# Shaping an antibody Fv against NapD

The starting design is an antibody Fv with no well-defined position on its target, the chaperone NapD from Lysobacter. All structures and effects on binding described here are computed, not measured.

Target: MTAVAANAELHIASFVVQHRPEAALAMTAKIRESGDMELARAGEFRSIVLCECENQYAILDRIDALRAVPGVLNVALVYHHAEPREALKSPMPVAPALDANDHGVAP

Starting design: VH: QVHLEESGGGLVKPGGSLRLSCVASGFEYFGRGISWIRQAPGKGLEWLSYINLVFGIESNADSMKGRFTISRDNARSSLYLQVHSLRVEDTAVYYCARRSFYTSDNPEKRYHWGQGTLVTVSS VL: QSALTQPPSASGTPGQRVTISCSGSSSDINIVGVHWYQQLPGTAPKLLIYSNNKRPSGVPDRFSGSRSGTSASLAISGLRSEDEADYYCAAEGDNPDDWVFGTGTKVTVL

The two are predicted to dock like this:
Amino acid sequence: MTAVAANAELHIASFVVQHRPEAALAMTAKIRESGDMELARAGEFRSIVLCECENQYAILDRIDALRAVPGVLNVALVYHHAEPREALKSPMPVAPALDANDHGVAP
Amino acid sequence: QVHLEESGGGLVKPGGSLRLSCVASGFEYFGRGISWIRQAPGKGLEWLSYINLVFGIESNADSMKGRFTISRDNARSSLYLQVHSLRVEDTAVYYCARRSFYTSDNPEKRYHWGQGTLVTVSS
Amino acid sequence: QSALTQPPSASGTPGQRVTISCSGSSSDINIVGVHWYQQLPGTAPKLLIYSNNKRPSGVPDRFSGSRSGTSASLAISGLRSEDEADYYCAAEGDNPDDWVFGTGTKVTVL
């Protein structure tokens, strides 16, 4: 696979992470280590994490890494979008609104 | 090449309102954010807000409460800062600045700043 | 919003080394990196050092940074007249709310 083919696609995802308050430091450290995640909203028991990865398997790896943090109770993928990188020059659709206090599945 | 351009500053009386704009270009649409930061004359830098452009998730400083509203228009690659009930202490240069947590971006993309737009609040 | 403490001023003659400190109080914020910005008169801040000690392309190697715990330092070796500017540290935390600027240091070249 050429370098151009390896970078042809971008995957954008958001996770709702349910966790104990004492997991926040370790969870945040894991997010920062990845280089492709952002803690978008920090809640006492629920947090919103964003991810920009090269493929769907990297998204699954990030979910698994967060689930392995002691005190993380659940990681739910609530948004996933993938498209070719050239298409990213167009404005992206607005993602559904996210709220750290929202326990429901996004519509 | 990342480019950020602020506009909408000017002279306004106390109690007035302004809408500041930040037009962004030269970077791909990822879950990357832009901040508003201000600097009063002769003073240091004050962070005001951050917004992720894709998800619209905001983080706002306490100093913004009740008087400042941010919004975005992704079709125009633009952010807006609406400033209400202006006071003399709001006199500052207002910057928009790219902030990204993604280490895959080079530092020029991660930490790029616009040139600023001056807001002067005076009778 | 809290601020990181910097000396209000520092000075040196051409060729000297100037060091600027940056310190925060002990805090609950996880600092992932300290950045330094140079602000020339009448211009926007420009990134000088990122992630404690790294230089972006185009920044001369006479600028260096270091960090120990909650303290950081910027050093300017071989001081030149064009280095006369304000310098700000910034602590980047793990959370969007955790981006804090220093109080600023005016460097004067004598």

Numbering is sequential along each chain. Binder residues are marked VH or VL, and unmarked residues belong to NapD.

## Loops around the binding face

The first mutant changes VH phenylalanine 101 to leucine in CDR-H3, and predicted binding is essentially unchanged. The leucine finds no consistent partner on NapD, and the starting design remains the running best.

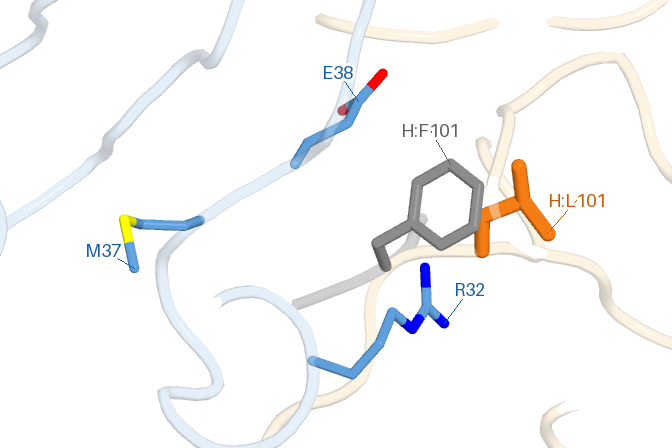
VH phenylalanine 101 to leucine, with the old side chain gray, the new one orange, and target Arg32, Met37 and Glu38 blue. Each close-up shows one of several predicted models, with close polar atoms joined by dashes; a bond that most other predictions lack is treated as absent in the text.

In CDR-H2, VH phenylalanine 55 to valine with VH isoleucine 57 to methionine gives a predicted loss. Both positions stay hydrophobic, though an aromatic ring goes. Neither design settles on the target, so contacts offer no explanation.

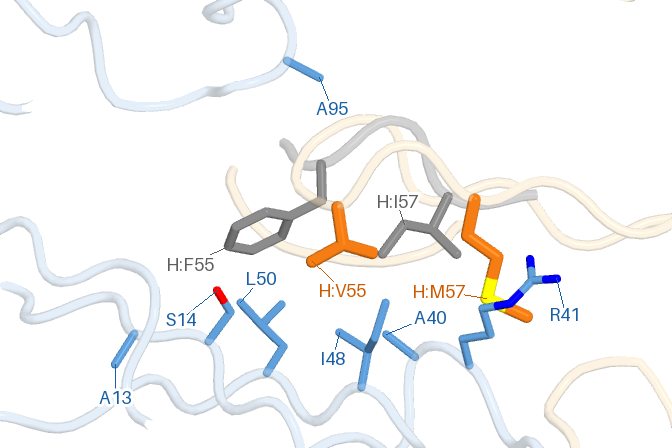
VH phenylalanine 55 to valine and isoleucine 57 to methionine, near target Ser14, Ala40 and Leu50.

Pairing VH phenylalanine 30 to isoleucine in CDR-H1 with VH isoleucine 57 to proline also brings a predicted loss. Proline restricts the backbone, but without a reliable placement the cause remains open.

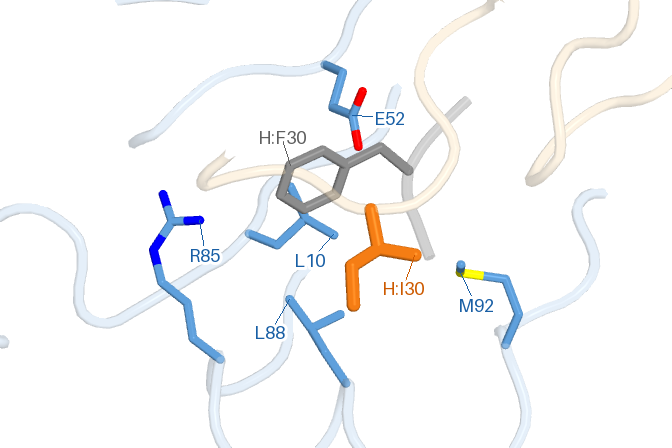
VH phenylalanine 30 to isoleucine, near target Leu10, Glu52 and Leu88.

VH phenylalanine 55 to serine comes next, with VL proline 96 to phenylalanine in CDR-L3, and the result is a predicted loss. The Fv's position is still uncertain, and the effects of the substitutions cannot be separated.

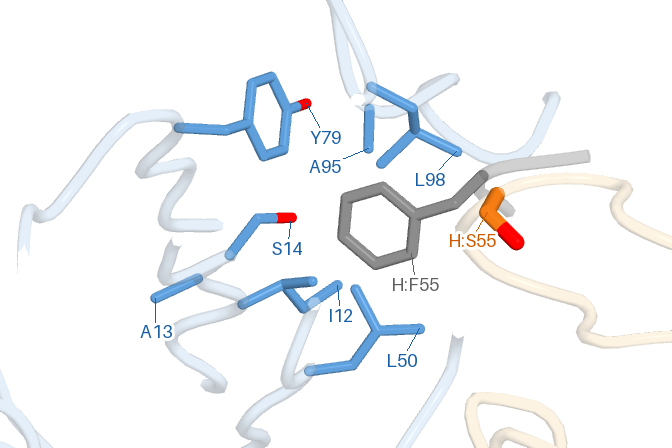
VH phenylalanine 55 to serine, near target Ile12, Leu50 and Tyr79.

## CDR-H1 and the surface around target Glu52

Changing VH tyrosine 29 to histidine yields a predicted gain and a new running best. The Fv now takes a defined position, with the histidine lying against Glu52, on a target strand, and hydrogen bonding to it. The smaller polar ring plausibly suits this acidic site.

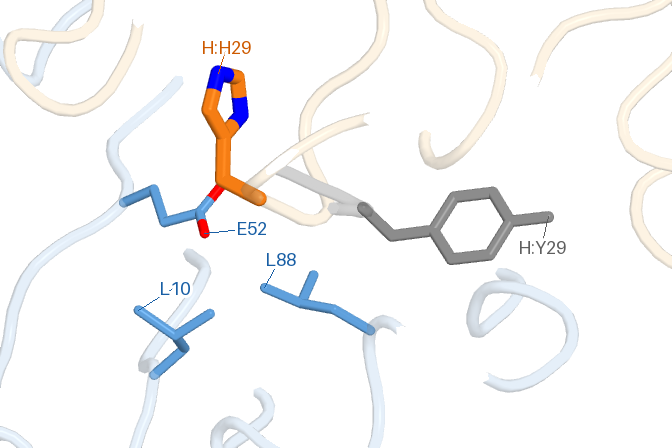
VH tyrosine 29 to histidine near target Leu10, Glu52 and Leu88, with the old binder laid onto the new pose.

On that background, VH phenylalanine 27 to tyrosine in CDR-H1 and VH glycine 56 to lysine in CDR-H2 produce a predicted loss. The phenylalanine only grazes Leu88 and the glycine has no regular partner, yet the mutant loses its defined placement. An altered loop shape is possible, but the contacts do not establish it.

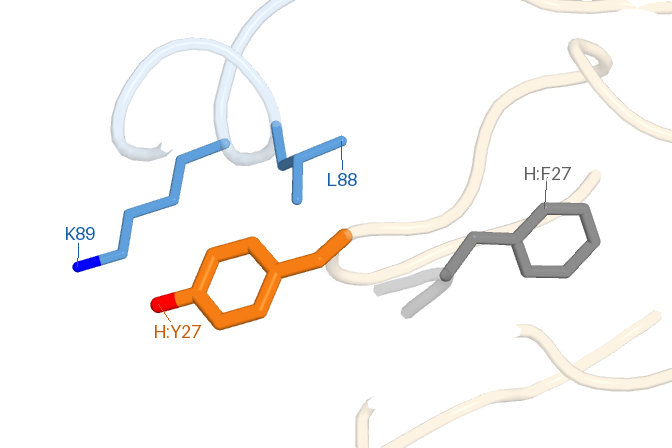
VH phenylalanine 27 to tyrosine near target Leu88 and Lys89, with the mutant laid onto the earlier pose.

VH histidine 29 to arginine together with VH phenylalanine 30 to arginine gives a predicted gain, and both are carried forward. VH Arg29 stays against Glu52 and hydrogen bonds to its backbone. Like the phenylalanine, VH Arg30 rests against Leu10, Ile12, Glu83 and Leu88 and bonds through its own backbone to Glu52. It adds a salt bridge to Glu83 and hydrogen bonds to the backbones of Ala87 and Ser90.

Arginine's aliphatic stem and charged tip seem to suit this mixed surface, although neither substitution is tested alone. Elsewhere, VH Asn52 gains a hydrogen bond to Glu38, VH Glu28 to Arg85 and VH Thr103 to Arg32, while some contacts with the target loop at Met92 and Ala95 drop away.

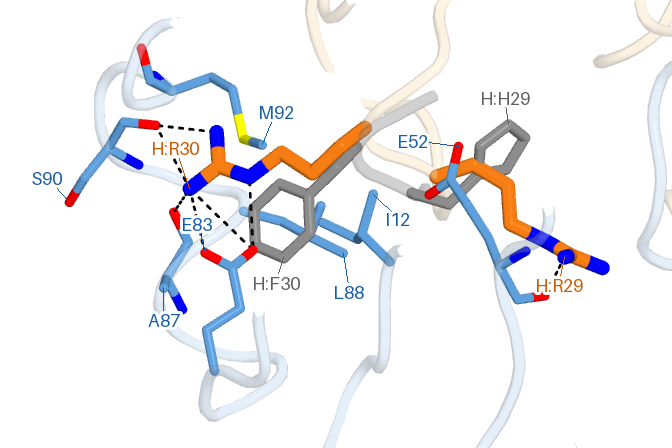
VH histidine 29 and phenylalanine 30 to arginine, near target Glu52, Glu83, Ala87 and Ser90.

## CDR-H2, the VL loops and the target's strands

For VH phenylalanine 55 to methionine, the outcome is a predicted loss. The ring spans Ile12, Ser14, Leu50, Tyr79 and Ala95, whereas methionine reaches Ser14 and Leu98. A flexible chain probably covers this largely hydrophobic strand surface less well. The bonds from VH Asn52 to Glu38 and VH Glu28 to Arg85 also disappear.

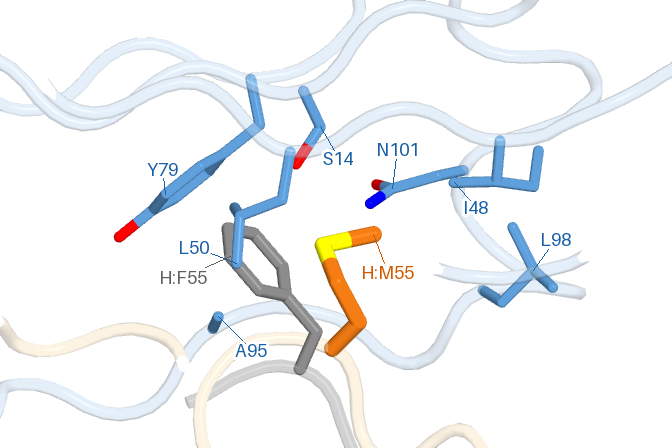
VH phenylalanine 55 to methionine, near target Ser14, Leu50, Tyr79 and Leu98.

In CDR-L1, VL valine 32 to tyrosine leads to a predicted loss. Tyrosine keeps the contact with Arg32 on a target helix and adds Thr28. However, VL Asp94 loses both Thr28 and its salt bridge with Arg32, which may outweigh the added packing.

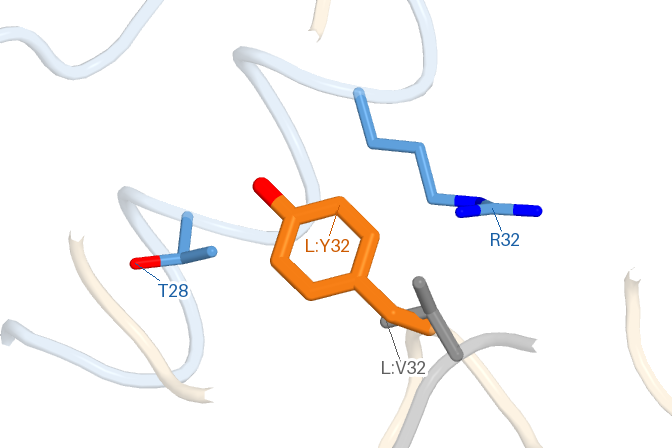
VL valine 32 to tyrosine, beside target Thr28 and Arg32.

Combining VH isoleucine 57 to phenylalanine with VL asparagine 95 to leucine in CDR-L3 brings a predicted gain, and this mutant becomes the running best. Where isoleucine meets only Ala40, the ring also reaches Arg41, Ile48, Leu50 and Leu98. The leucine sits against Leu39 and Ala42, which asparagine merely brushes, and framework VH Asn74 picks up Met92. Fuller nonpolar coverage of the strands is the likely benefit, with each substitution's share unknown.

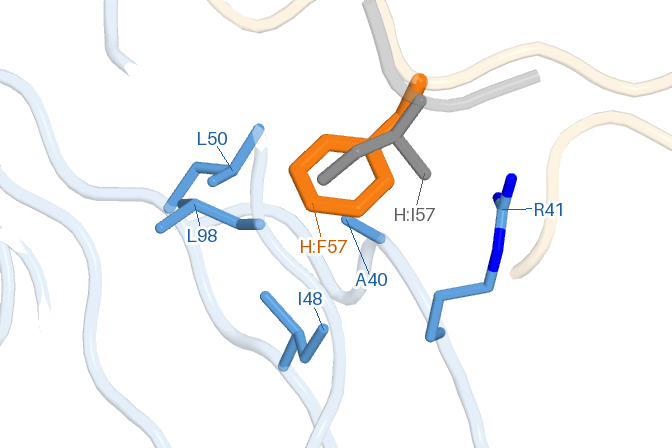
VH isoleucine 57 to phenylalanine, near target Ala40, Arg41, Ile48, Leu50 and Leu98.

VH asparagine 52 to threonine in CDR-H2 causes a large predicted loss. Asparagine hydrogen bonds to Glu38 and leans on Leu50, while threonine hardly reaches either. Its shorter, branched side chain apparently cannot put a donor where the carboxylate needs it.

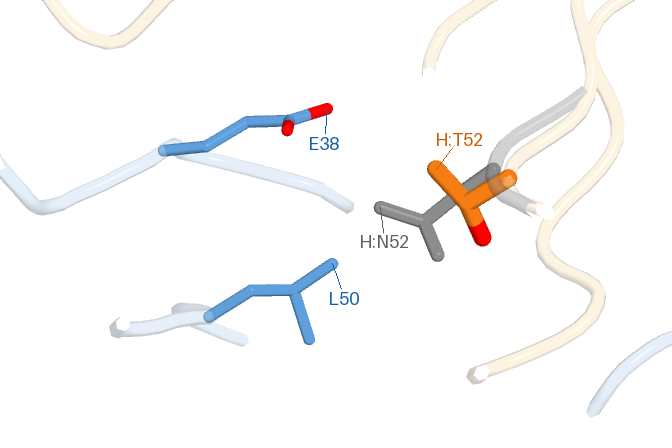
VH asparagine 52 to threonine, beside target Glu38 and Leu50.

The next mutant joins VH valine 54 to isoleucine with VH phenylalanine 55 to methionine and shows a predicted loss. Isoleucine keeps Met92 and adds Leu50, but lacks the backbone hydrogen bond to Ala95 that valine makes in the running best. Methionine gives up the ring's strand contacts, and VH Phe57 leaves Leu50, suggesting a less well seated loop.

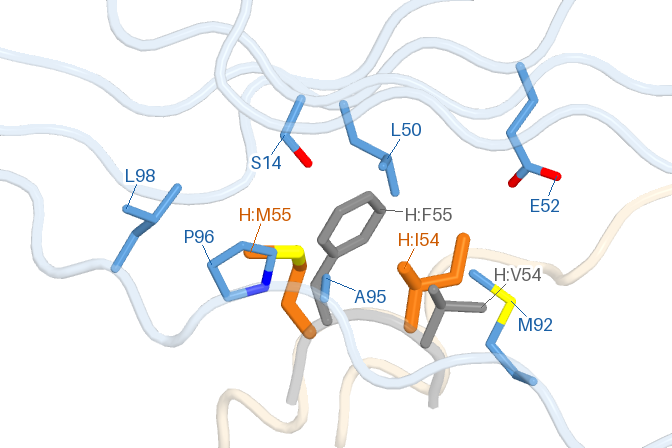
VH valine 54 to isoleucine and phenylalanine 55 to methionine, near target Leu50, Met92, Ala95 and Leu98.

At the flanks of CDR-H2, VH tyrosine 50 to phenylalanine and VH glutamate 58 to phenylalanine amount to a predicted loss. Removing the tyrosine hydroxyl removes its hydrogen bond to Glu38. VH Phe58 lies along the target's tail, from His103 to Ala106, and the glutamate's backbone bond to Arg41 is gone. Packing against a possibly mobile tail may be a poor trade for bonds to the strands.

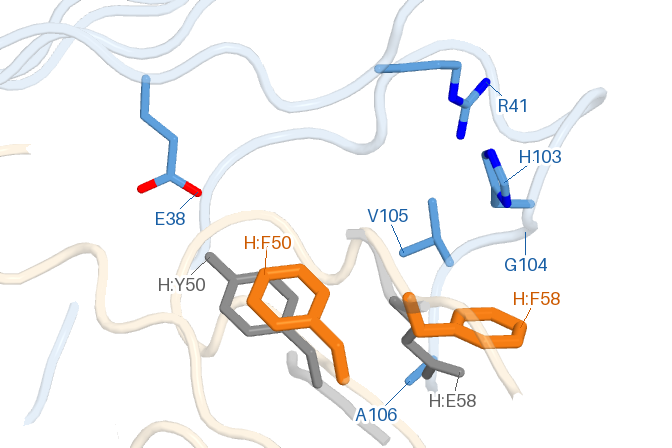
VH tyrosine 50 and glutamate 58 to phenylalanine, near target Glu38, Arg41 and His103 to Ala106.

When VH asparagine 52 to threonine is combined with VL valine 32 to tyrosine, the predicted loss is large. Tyrosine touches Arg32 as valine does, and threonine retains Leu50, but the bond to Glu38 is again missing. The result resembles that of the threonine alone.

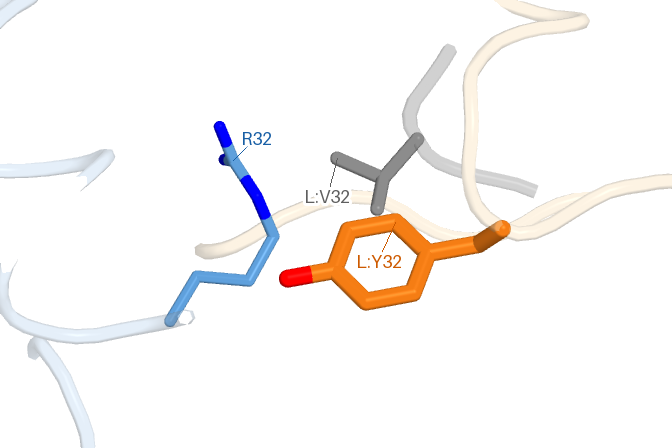
VL valine 32 to tyrosine, beside target Arg32.

VH phenylalanine 55 to methionine returns by itself, now on the background carrying VH Phe57, and gives a large predicted loss. Methionine meets Leu50 and Leu98 but misses Ile12, Ser14, Tyr79 and Ala95. VH Phe57 again loses Leu50, so the neighbouring rings may support each other.

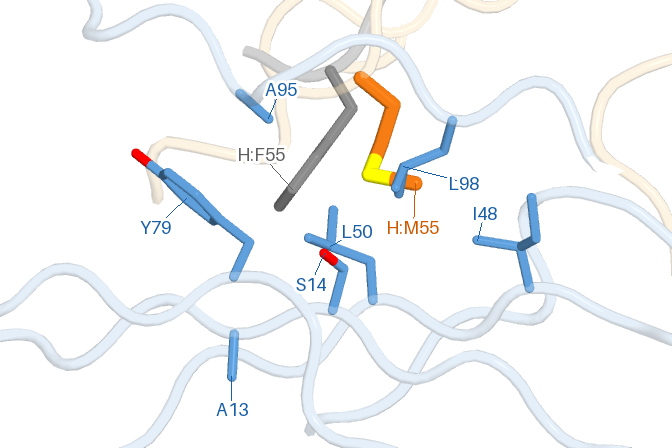
VH phenylalanine 55 to methionine, near target Ser14, Leu50, Tyr79 and Ala95.

## VH contacts with the target's loops and helices

VH valine 54 to alanine, with VH threonine 103 to isoleucine in CDR-H3, results in a large predicted loss. Alanine only skims Met92, Pro93 and Ala95, without valine's backbone bond. Isoleucine preserves the backbone bond with Gly35 but has no hydroxyl to bond to the backbone of Arg32. Either substitution could be responsible.

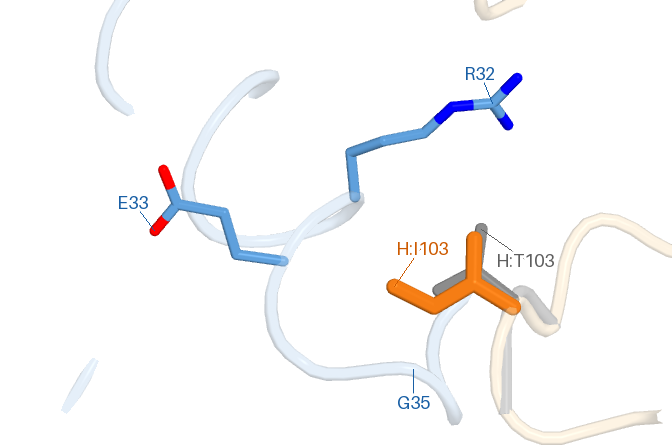
VH threonine 103 to isoleucine, near target Arg32, Glu33 and Gly35.

In CDR-H1, VH glutamate 28 to threonine also incurs a large predicted loss. Its backbone bond to Arg85 survives, so the direct contact does not explain this. Removing a negative charge near that arginine may matter, as may wider shifts: VH Arg30 loses Leu10, VH Tyr102 loses Met37, and VH Thr103 loses its bond to Arg32.

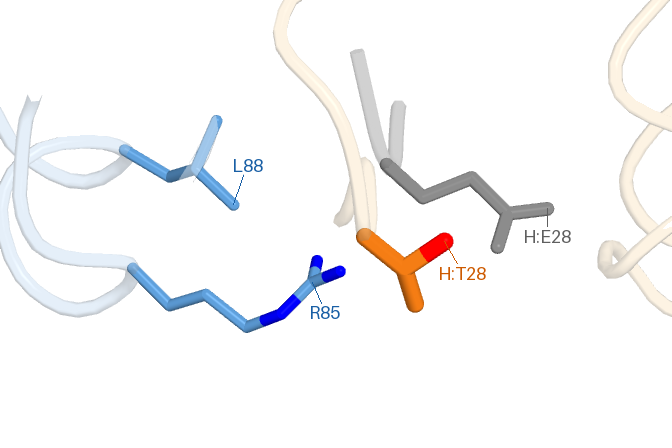
VH glutamate 28 to threonine, near target Arg85 and Leu88.

## The whole interface

The best design overall carries VH Arg29, VH Arg30, VH Phe57 and VL Leu95. It shows a large predicted gain over the start, with an interface modelled at moderate confidence.

Final design: VH: QVHLEESGGGLVKPGGSLRLSCVASGFERRGRGISWIRQAPGKGLEWLSYINLVFGFESNADSMKGRFTISRDNARSSLYLQVHSLRVEDTAVYYCARRSFYTSDNPEKRYHWGQGTLVTVSS VL: QSALTQPPSASGTPGQRVTISCSGSSSDINIVGVHWYQQLPGTAPKLLIYSNNKRPSGVPDRFSGSRSGTSASLAISGLRSEDEADYYCAAEGDLPDDWVFGTGTKVTVL

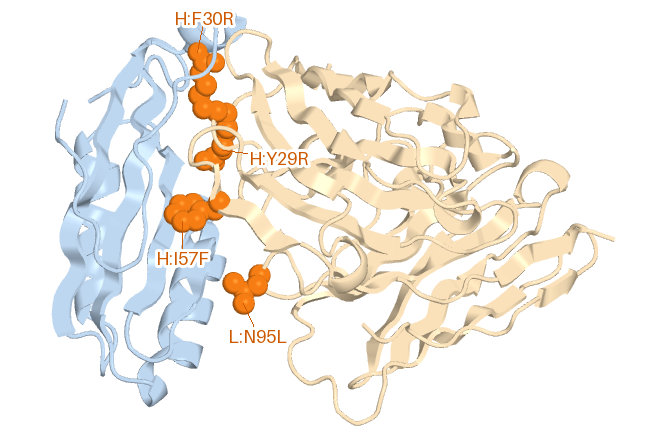
The final complex, with NapD pale blue, the Fv pale orange and side chains that differ from the start as orange spheres.

The predictions favor hydrophobic coverage of NapD's strands: aromatic rings at VH 55 and 57 around Leu50, accompanied by leucine at VL 95 against Leu39 and Ala42. In CDR-H1 they favor the arginine pair, with VH 29 bonding to Glu52 and VH 30 combining nonpolar packing with a salt bridge to Glu83.

They also favor keeping the polar partners around that core: VH Asn52 and VH Tyr50 for Glu38, and VH Thr103 and VL Asp94 for Arg32. VH Glu28 and VH Val54 are best retained, though the reasons are less certain. Substitutions to avoid, on these predictions, are a nonaromatic side chain at VH 55, threonine at VH 52 or 28, a bulky tyrosine at VL 32, and added packing that costs the hydrogen bonds to Glu38.